Residue replacements in a nanobody designed against a Paenibacillus IrrE N-terminal-like domain-containing protein

The target was an IrrE N-terminal-like domain-containing protein from Paenibacillus, with the sequence: MDDLIGKLTRRFKTNCPFRISEYLNIDVWFCDLGSNTRGLYYRKLRRRYIAIHEGLDEPWQRFVCAHELGHDRLHPGISRFFLDEHSFFTAGKLERQANKFALRLLTSGEYIQQGESVEEFLRRNNIPPELSEFYY

The starting nanobody, numbered sequentially along its chain, was: QVQLQESGGGLVQPGGSLRLSCAASGFNFGYYRMSWVRQAPGEGREWVSSIYGFSGRTYYADSVKGRFTIARDNVKNTLYLLMDSLKSDDTAVYYCARSGPGGEPDSWGQGTQVTVSS

Structure prediction before any mutation:
Amino acid sequence: MDDLIGKLTRRFKTNCPFRISEYLNIDVWFCDLGSNTRGLYYRKLRRRYIAIHEGLDEPWQRFVCAHELGHDRLHPGISRFFLDEHSFFTAGKLERQANKFALRLLTSGEYIQQGESVEEFLRRNNIPPELSEFYY
Amino acid sequence: QVQLQESGGGLVQPGGSLRLSCAASGFNFGYYRMSWVRQAPGEGREWVSSIYGFSGRTYYADSVKGRFTIARDNVKNTLYLLMDSLKSDDTAVYYCARSGPGGEPDSWGQGTQVTVSS
Repeated sequence: MDDLIGKLTRRFKTNCPFRISEYLNIDVWFCDLGSNTRGLYYRKLRRRYIAIHEGLDEPWQRFVCAHELGHDRLHPGISRFFLDEHSFFTAGKLERQANKFALRLLTSGEYIQQGESVEEFLRRNNIPPELSEFYY
Repeated sequence: QVQLQESGGGLVQPGGSLRLSCAASGFNFGYYRMSWVRQAPGEGREWVSSIYGFSGRTYYADSVKGRFTIARDNVKNTLYLLMDSLKSDDTAVYYCARSGPGGEPDSWGQGTQVTVSS
């Protein structure tokens, strides 16, 4: 995982998931996904897409993009993933891997400091602090 | 409400240059892929160029590569098309377009006329 993230960030000179997705020719879109879905990764006609719920705040939109990018990099055999509101913290193995990918990408080049909580570390990296359980 | 307004068109001689502008408002401009599309008299709309919001990557139709440059200013919410070495075949109404979900344009401006004539 960290090897893959290091290759991405060195190749594209950024840890921004929006920029990385565009460089990888993944179409990133913002739309109303309803009340139950935060994000969607899918493949259609040899194109790759990330849809992000437009009602999310910026830190969540950024995390959702990184999460769905994680599916593209880690789970190439599966053509659709939903990031659902209700199953987010009880997600299976693939969703937990995508969450970890997202946090490691978004904190790439940053380290938790002495006396800093995980929540404080995530916050200064513009990451929703409620995601702290996926840091470990 | 999404608003797109093109400007900068006009009459120019072959080999000349023009800069088109598109002022955007009513949406988060920096999030969206933007395109120039043109329509010559009696023809369908032809895609000219696109530019991505986050990466700034650009794409061009073969008919304009090396002559046209697409650019954007995400601070001023403005899209540009710099046209050099203009030919009579470039005569068209030029439209600014925003890409919607699924990659298709979902919003258009009114267009600006470019006429290349000696």

All structures and outcomes came from computational prediction, and none from an assay.

The first trial, Y31->F/Y52->D/F54->N in the binder, was predicted to be severely damaging. F54 had rested against target F18, R19, E22 and F30, Y52 had lain against target E22, and Y31 had hydrogen bonded to target Q61. The variant could not be placed reliably. Lost aromatic packing, a missing hydroxyl or an acid facing E22 could each have contributed.

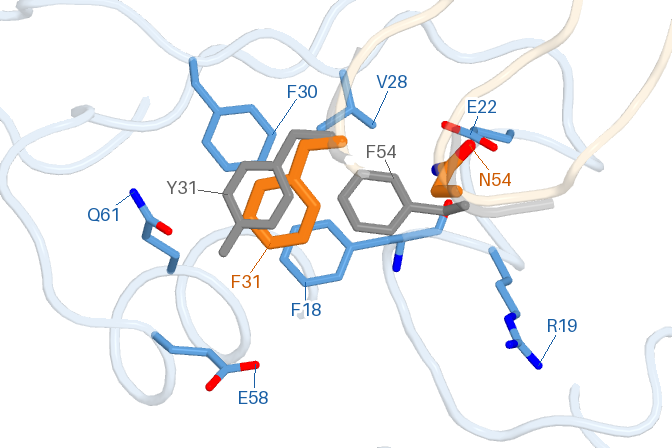
F54->N and Y31->F laid onto the earlier pose, with old side chains gray, new ones orange and target residues, including F18, E22, F30 and Q61, blue. Each close-up shows one of several predicted models, with close polar atoms joined by dashes; the text goes by what most predictions agree on, which may be fewer bonds.

F54->M/G100->A/P101->A was also predicted to be strongly damaging, and left the binding position uncertain. Binder G100 and P101 had made little contact, so the exchange of the flat F54 ring for a flexible chain was a likely cause, although CDR3 may also have changed shape.

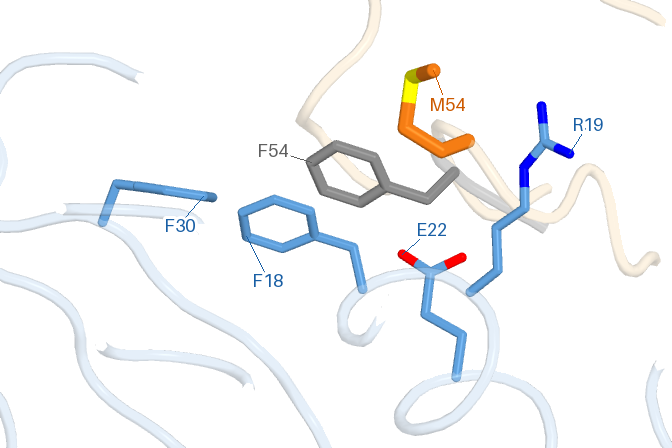
F54->M laid onto the earlier pose beside target F18, R19, E22 and F30.

The single replacement G53->A was predicted to be advantageous and gave the current lead. This CDR2 position only grazed target E22 before and after, so contacts did not explain the gain. Alanine may have steadied the backbone next to binder F54.

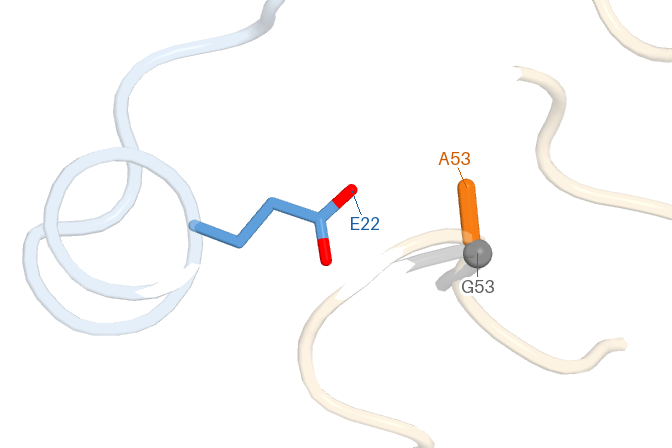
G53->A beside target E22.

For A53->K/F54->V, the prediction was severely damaging, and no dependable complex emerged. Valine probably could not cover the target surface that the phenylalanine had occupied, while lysine may have crowded the loop. The trial did not separate these effects.

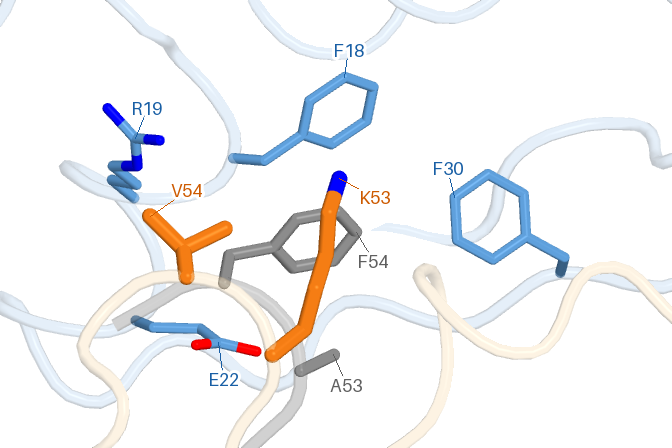
F54->V and A53->K laid onto the earlier pose near target F18, R19, E22 and F30.

Y31->H/Y32->R, in CDR1, was predicted to be advantageous, and both replacements joined A53 in the current lead. H31 kept the packing against target F30 but lost the hydrogen bond to target Q61. R32 lay against target W29, whereas Y32 had only brushed F30. Arginine can pair favorably with an indole ring, but neither replacement was tested alone.

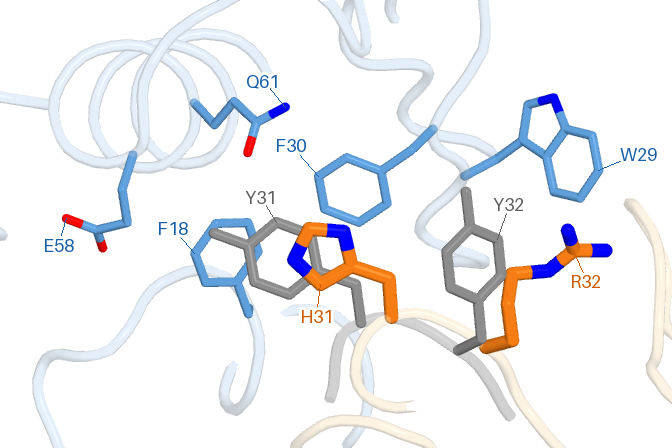
Y31->H and Y32->R with target W29, F30 and Q61.

The sixth trial, S99->T, was predicted to be tolerated and was not carried forward. The binder serine had only skimmed target W29 and the threonine made no persistent contact, suggesting that there was little to lose.

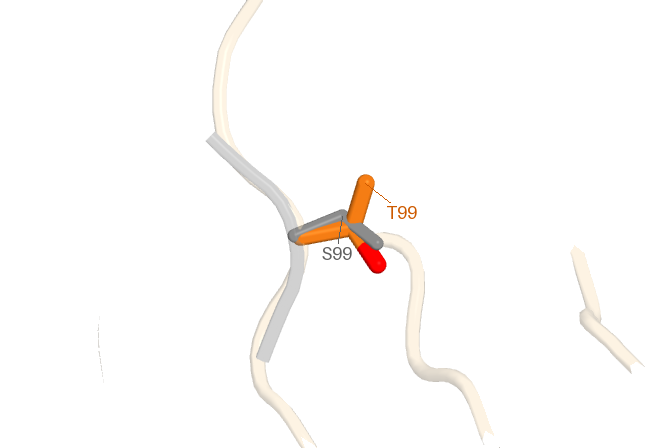
S99->T, with no target residue close enough to be drawn.

S55->T/G103->R/D106->W was predicted to be damaging. Binder T55 retained the serine's hydrogen bonds to target E22 and broadened its packing. In CDR3, however, faint contacts from G103 to target D27 and from D106 to target W29 disappeared, and neither large new side chain found a steady partner.

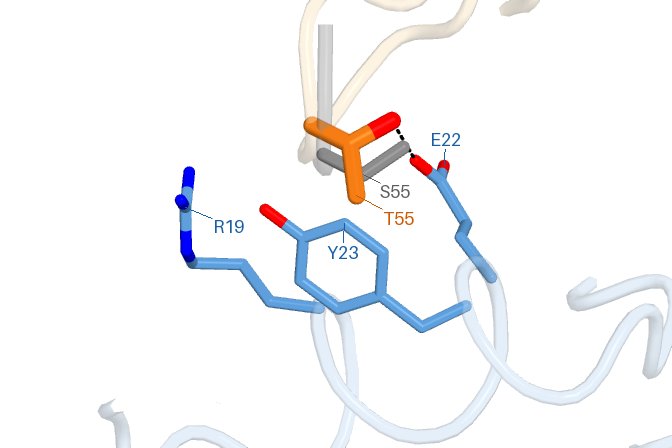
S55->T with target R19, E22 and Y23.

The pair S55->T/S99->T was predicted to be neutral, leaving the current lead unchanged. T55 kept a hydroxyl for target E22 and extended its packing from target Y23 to R19 and E22, without evident benefit, while binder T99 again lacked a stable contact. This pointed to the CDR3 replacements as the source of the preceding loss.

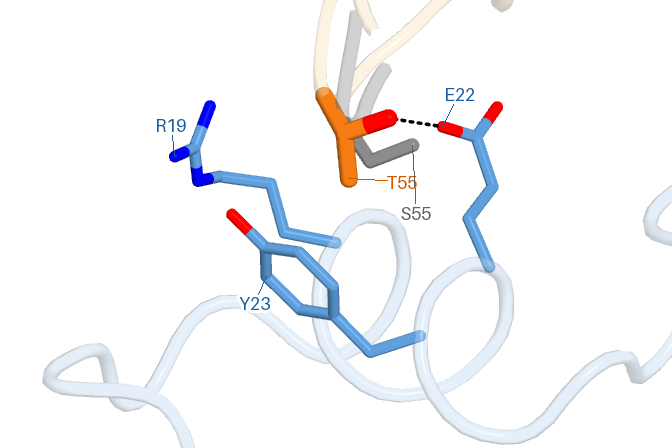
S55->T beside the target helix bearing R19, E22 and Y23.

H31->G was predicted to be highly damaging on its own. The binder histidine had packed against target F30, which glycine scarcely reached. Since both tyrosine and histidine had served here, a ring against F30 appeared important, although glycine may also have loosened CDR1.

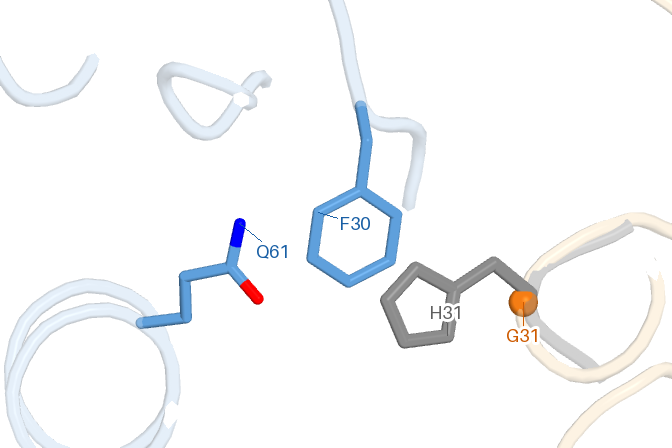
H31->G near target F30 and Q61.

Tested alone, D106->W was predicted to be damaging. The binder aspartate's marginal contact with target W29 vanished, and the tryptophan formed none in its place. So small a contact hardly explained the result, but this replacement could have accounted for the loss in the seventh trial.

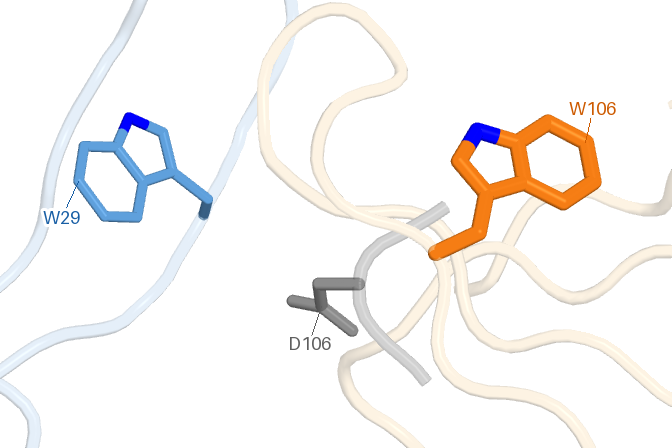
D106->W near target W29.

The prediction for G102->Q was likewise damaging. The backbone of binder G102 had hydrogen bonded to D27 on a target strand, whereas glutamine lost that bond and only grazed target K44 and Y49. The bond may have required a backbone shape most accessible to glycine.

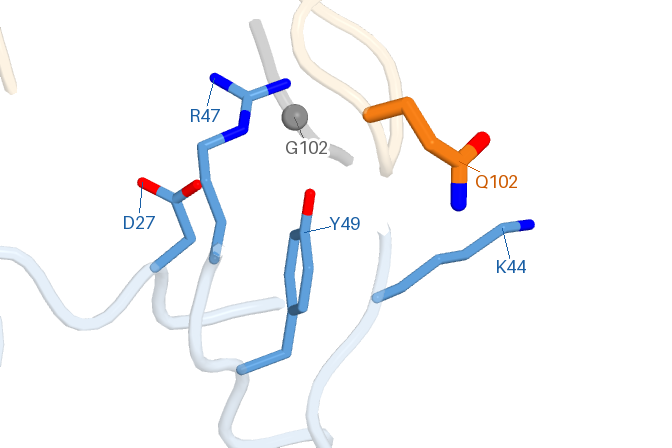
G102->Q with target D27, K44, R47 and Y49.

N28->T/S55->T was predicted to be tolerated and was not retained. Binder position 28 had no lasting target contact as either residue. T55 showed its wider packing again and binder F54 additionally reached target V28, yet these extra contacts brought no clear gain.

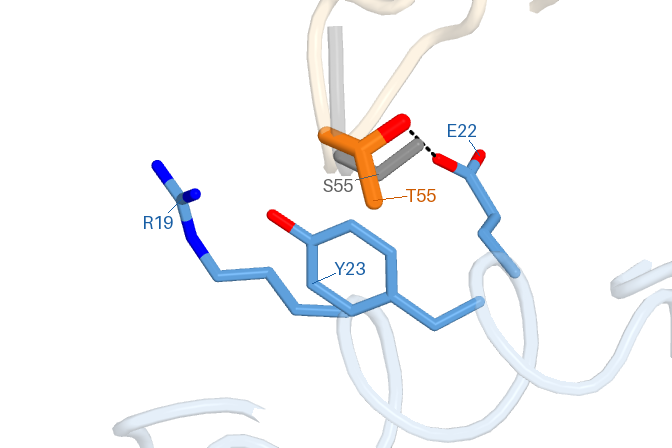
S55->T against target R19, E22 and Y23.

G102->D/G103->V was predicted to be damaging. Binder D102 formed a salt bridge with target K44 but gave up the backbone bond to target D27, while binder V103 only brushed target D27 and Y49. As with glutamine, losing that bond was a plausible cause, though valine may have shared the responsibility.

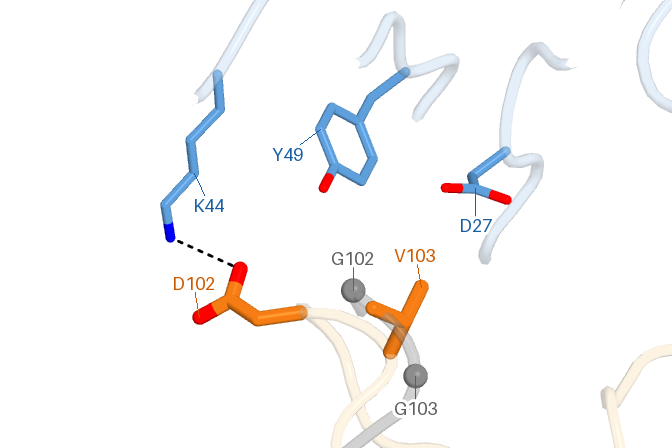
G102->D and G103->V near target D27, K44 and Y49, with the old binder laid onto the new pose.

In the next trial, G56->Q was predicted to be tolerated, and the current lead stood. Both binder residues made only glancing contact with target E22, consistent with a peripheral position that had room for a side chain.

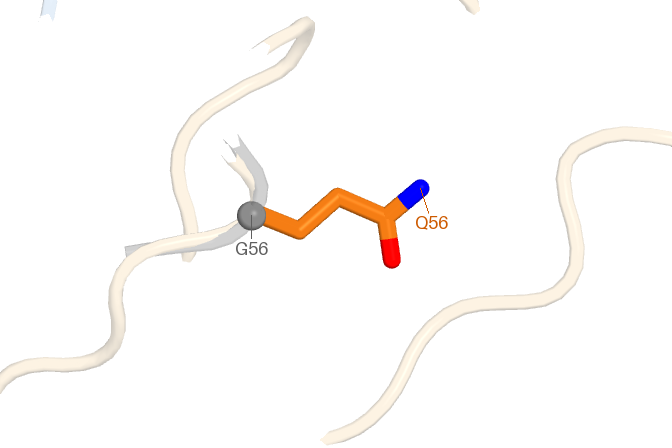
G56->Q, with no target residue near enough to be shown.

F54->N alone was predicted to be severely damaging. The binder ring had nestled among target F18, R19, E22 and F30, and with a small polar amide in its place the complex could not be modelled with confidence. This isolated the importance of F54 and fitted the losses in the variants carrying methionine or valine there.

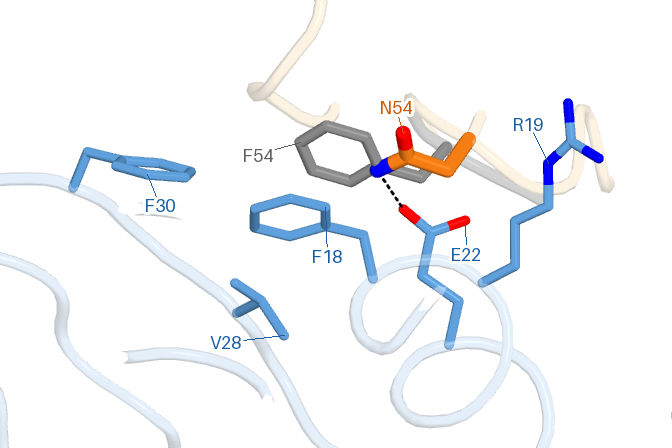
F54->N among target F18, R19, E22, V28 and F30.

R32->F/S55->T/P105->F was predicted to be advantageous and became the current lead. Binder F32 exchanged the arginine's packing against target W29 for a light touch on target F30, binder T55 packed along target R19, E22 and Y23, and binder F105 had no consistent target contact. Because S55->T had been neutral in earlier pairs, contacts did not readily explain the gain. The new rings may have helped organize the binder's own loops.

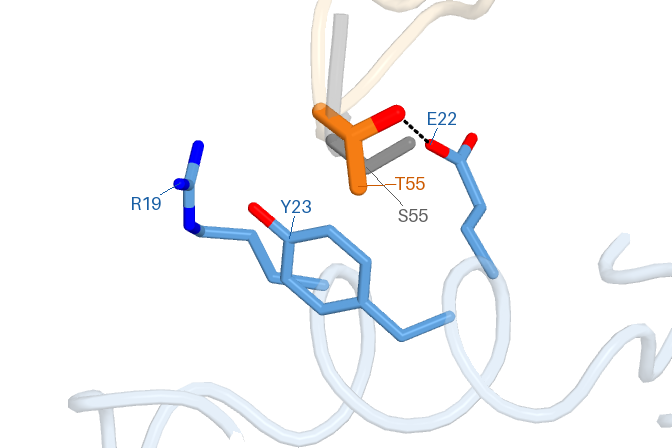
S55->T alongside target R19, E22 and Y23.

Y52->H/T55->Y/P101->F was predicted to be strongly damaging, and the model found no reliable arrangement. Binder Y52 and T55 had both engaged target E22, and binder P101 had sat against target W29 and Y49. Bulky rings at 55 and 101 may not have fitted these sites, but no single replacement could be blamed.

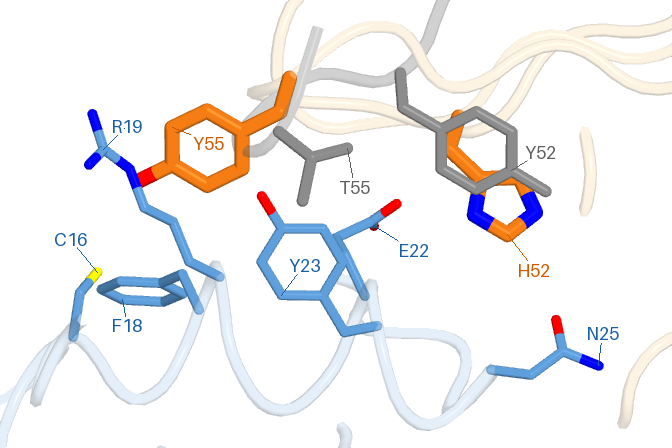
T55->Y and Y52->H near target R19, E22, Y23 and N25.

The best design overall came from the sixteenth trial and was predicted to be far better than the start. It carried Y31->H/Y32->F/G53->A/S55->T/P105->F, giving the sequence: QVQLQESGGGLVQPGGSLRLSCAASGFNFGHFRMSWVRQAPGEGREWVSSIYAFTGRTYYADSVKGRFTIARDNVKNTLYLLMDSLKSDDTAVYYCARSGPGGEFDSWGQGTQVTVSS

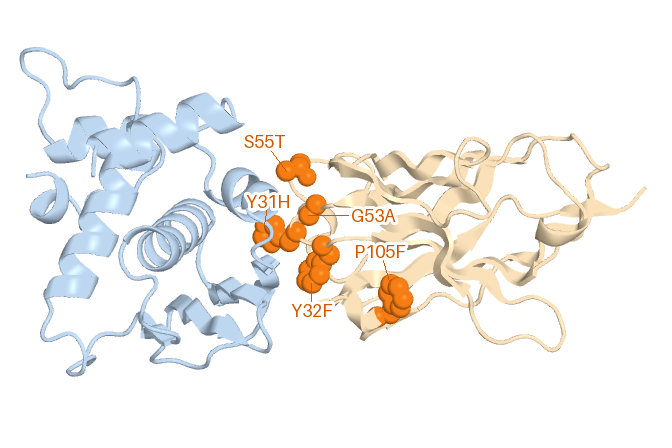
The final complex, with the target pale blue, the binder pale orange and side chains that differ from the start as orange spheres.

Taken together, the predictions favored a binder whose CDR2 lay closely along the target helix bearing F18, R19, E22 and Y23. Phenylalanine at binder position 54 was central, supplying ring packing and backbone hydrogen bonds to target R19 and E22. Around it, the preferred residues were alanine at 53, whose backbone also bonded to E22 in the final complex, and a small hydroxyl side chain, serine or threonine, at 55. Binder Y52 and R57 packed against target E22 and Y23, respectively.

Against the target strands, the predictions favored a ring at binder position 31 for target F30 and glycine at 102 for the backbone bond to target D27. Binder R33 formed a salt bridge with D27 and binder P101 packed against target W29 and Y49, although the former was never varied and the latter never varied alone. Phenylalanines at 32 and 105 belonged to the best combination without a clear interface role, and positions 28, 56 and 99 accepted the replacements tried. The predictions argued against removing the ring at 31 or 54, adding a side chain at 102 or placing tryptophan at 106, and, less certainly, against bulky residues at 53, 55, 101 and 103.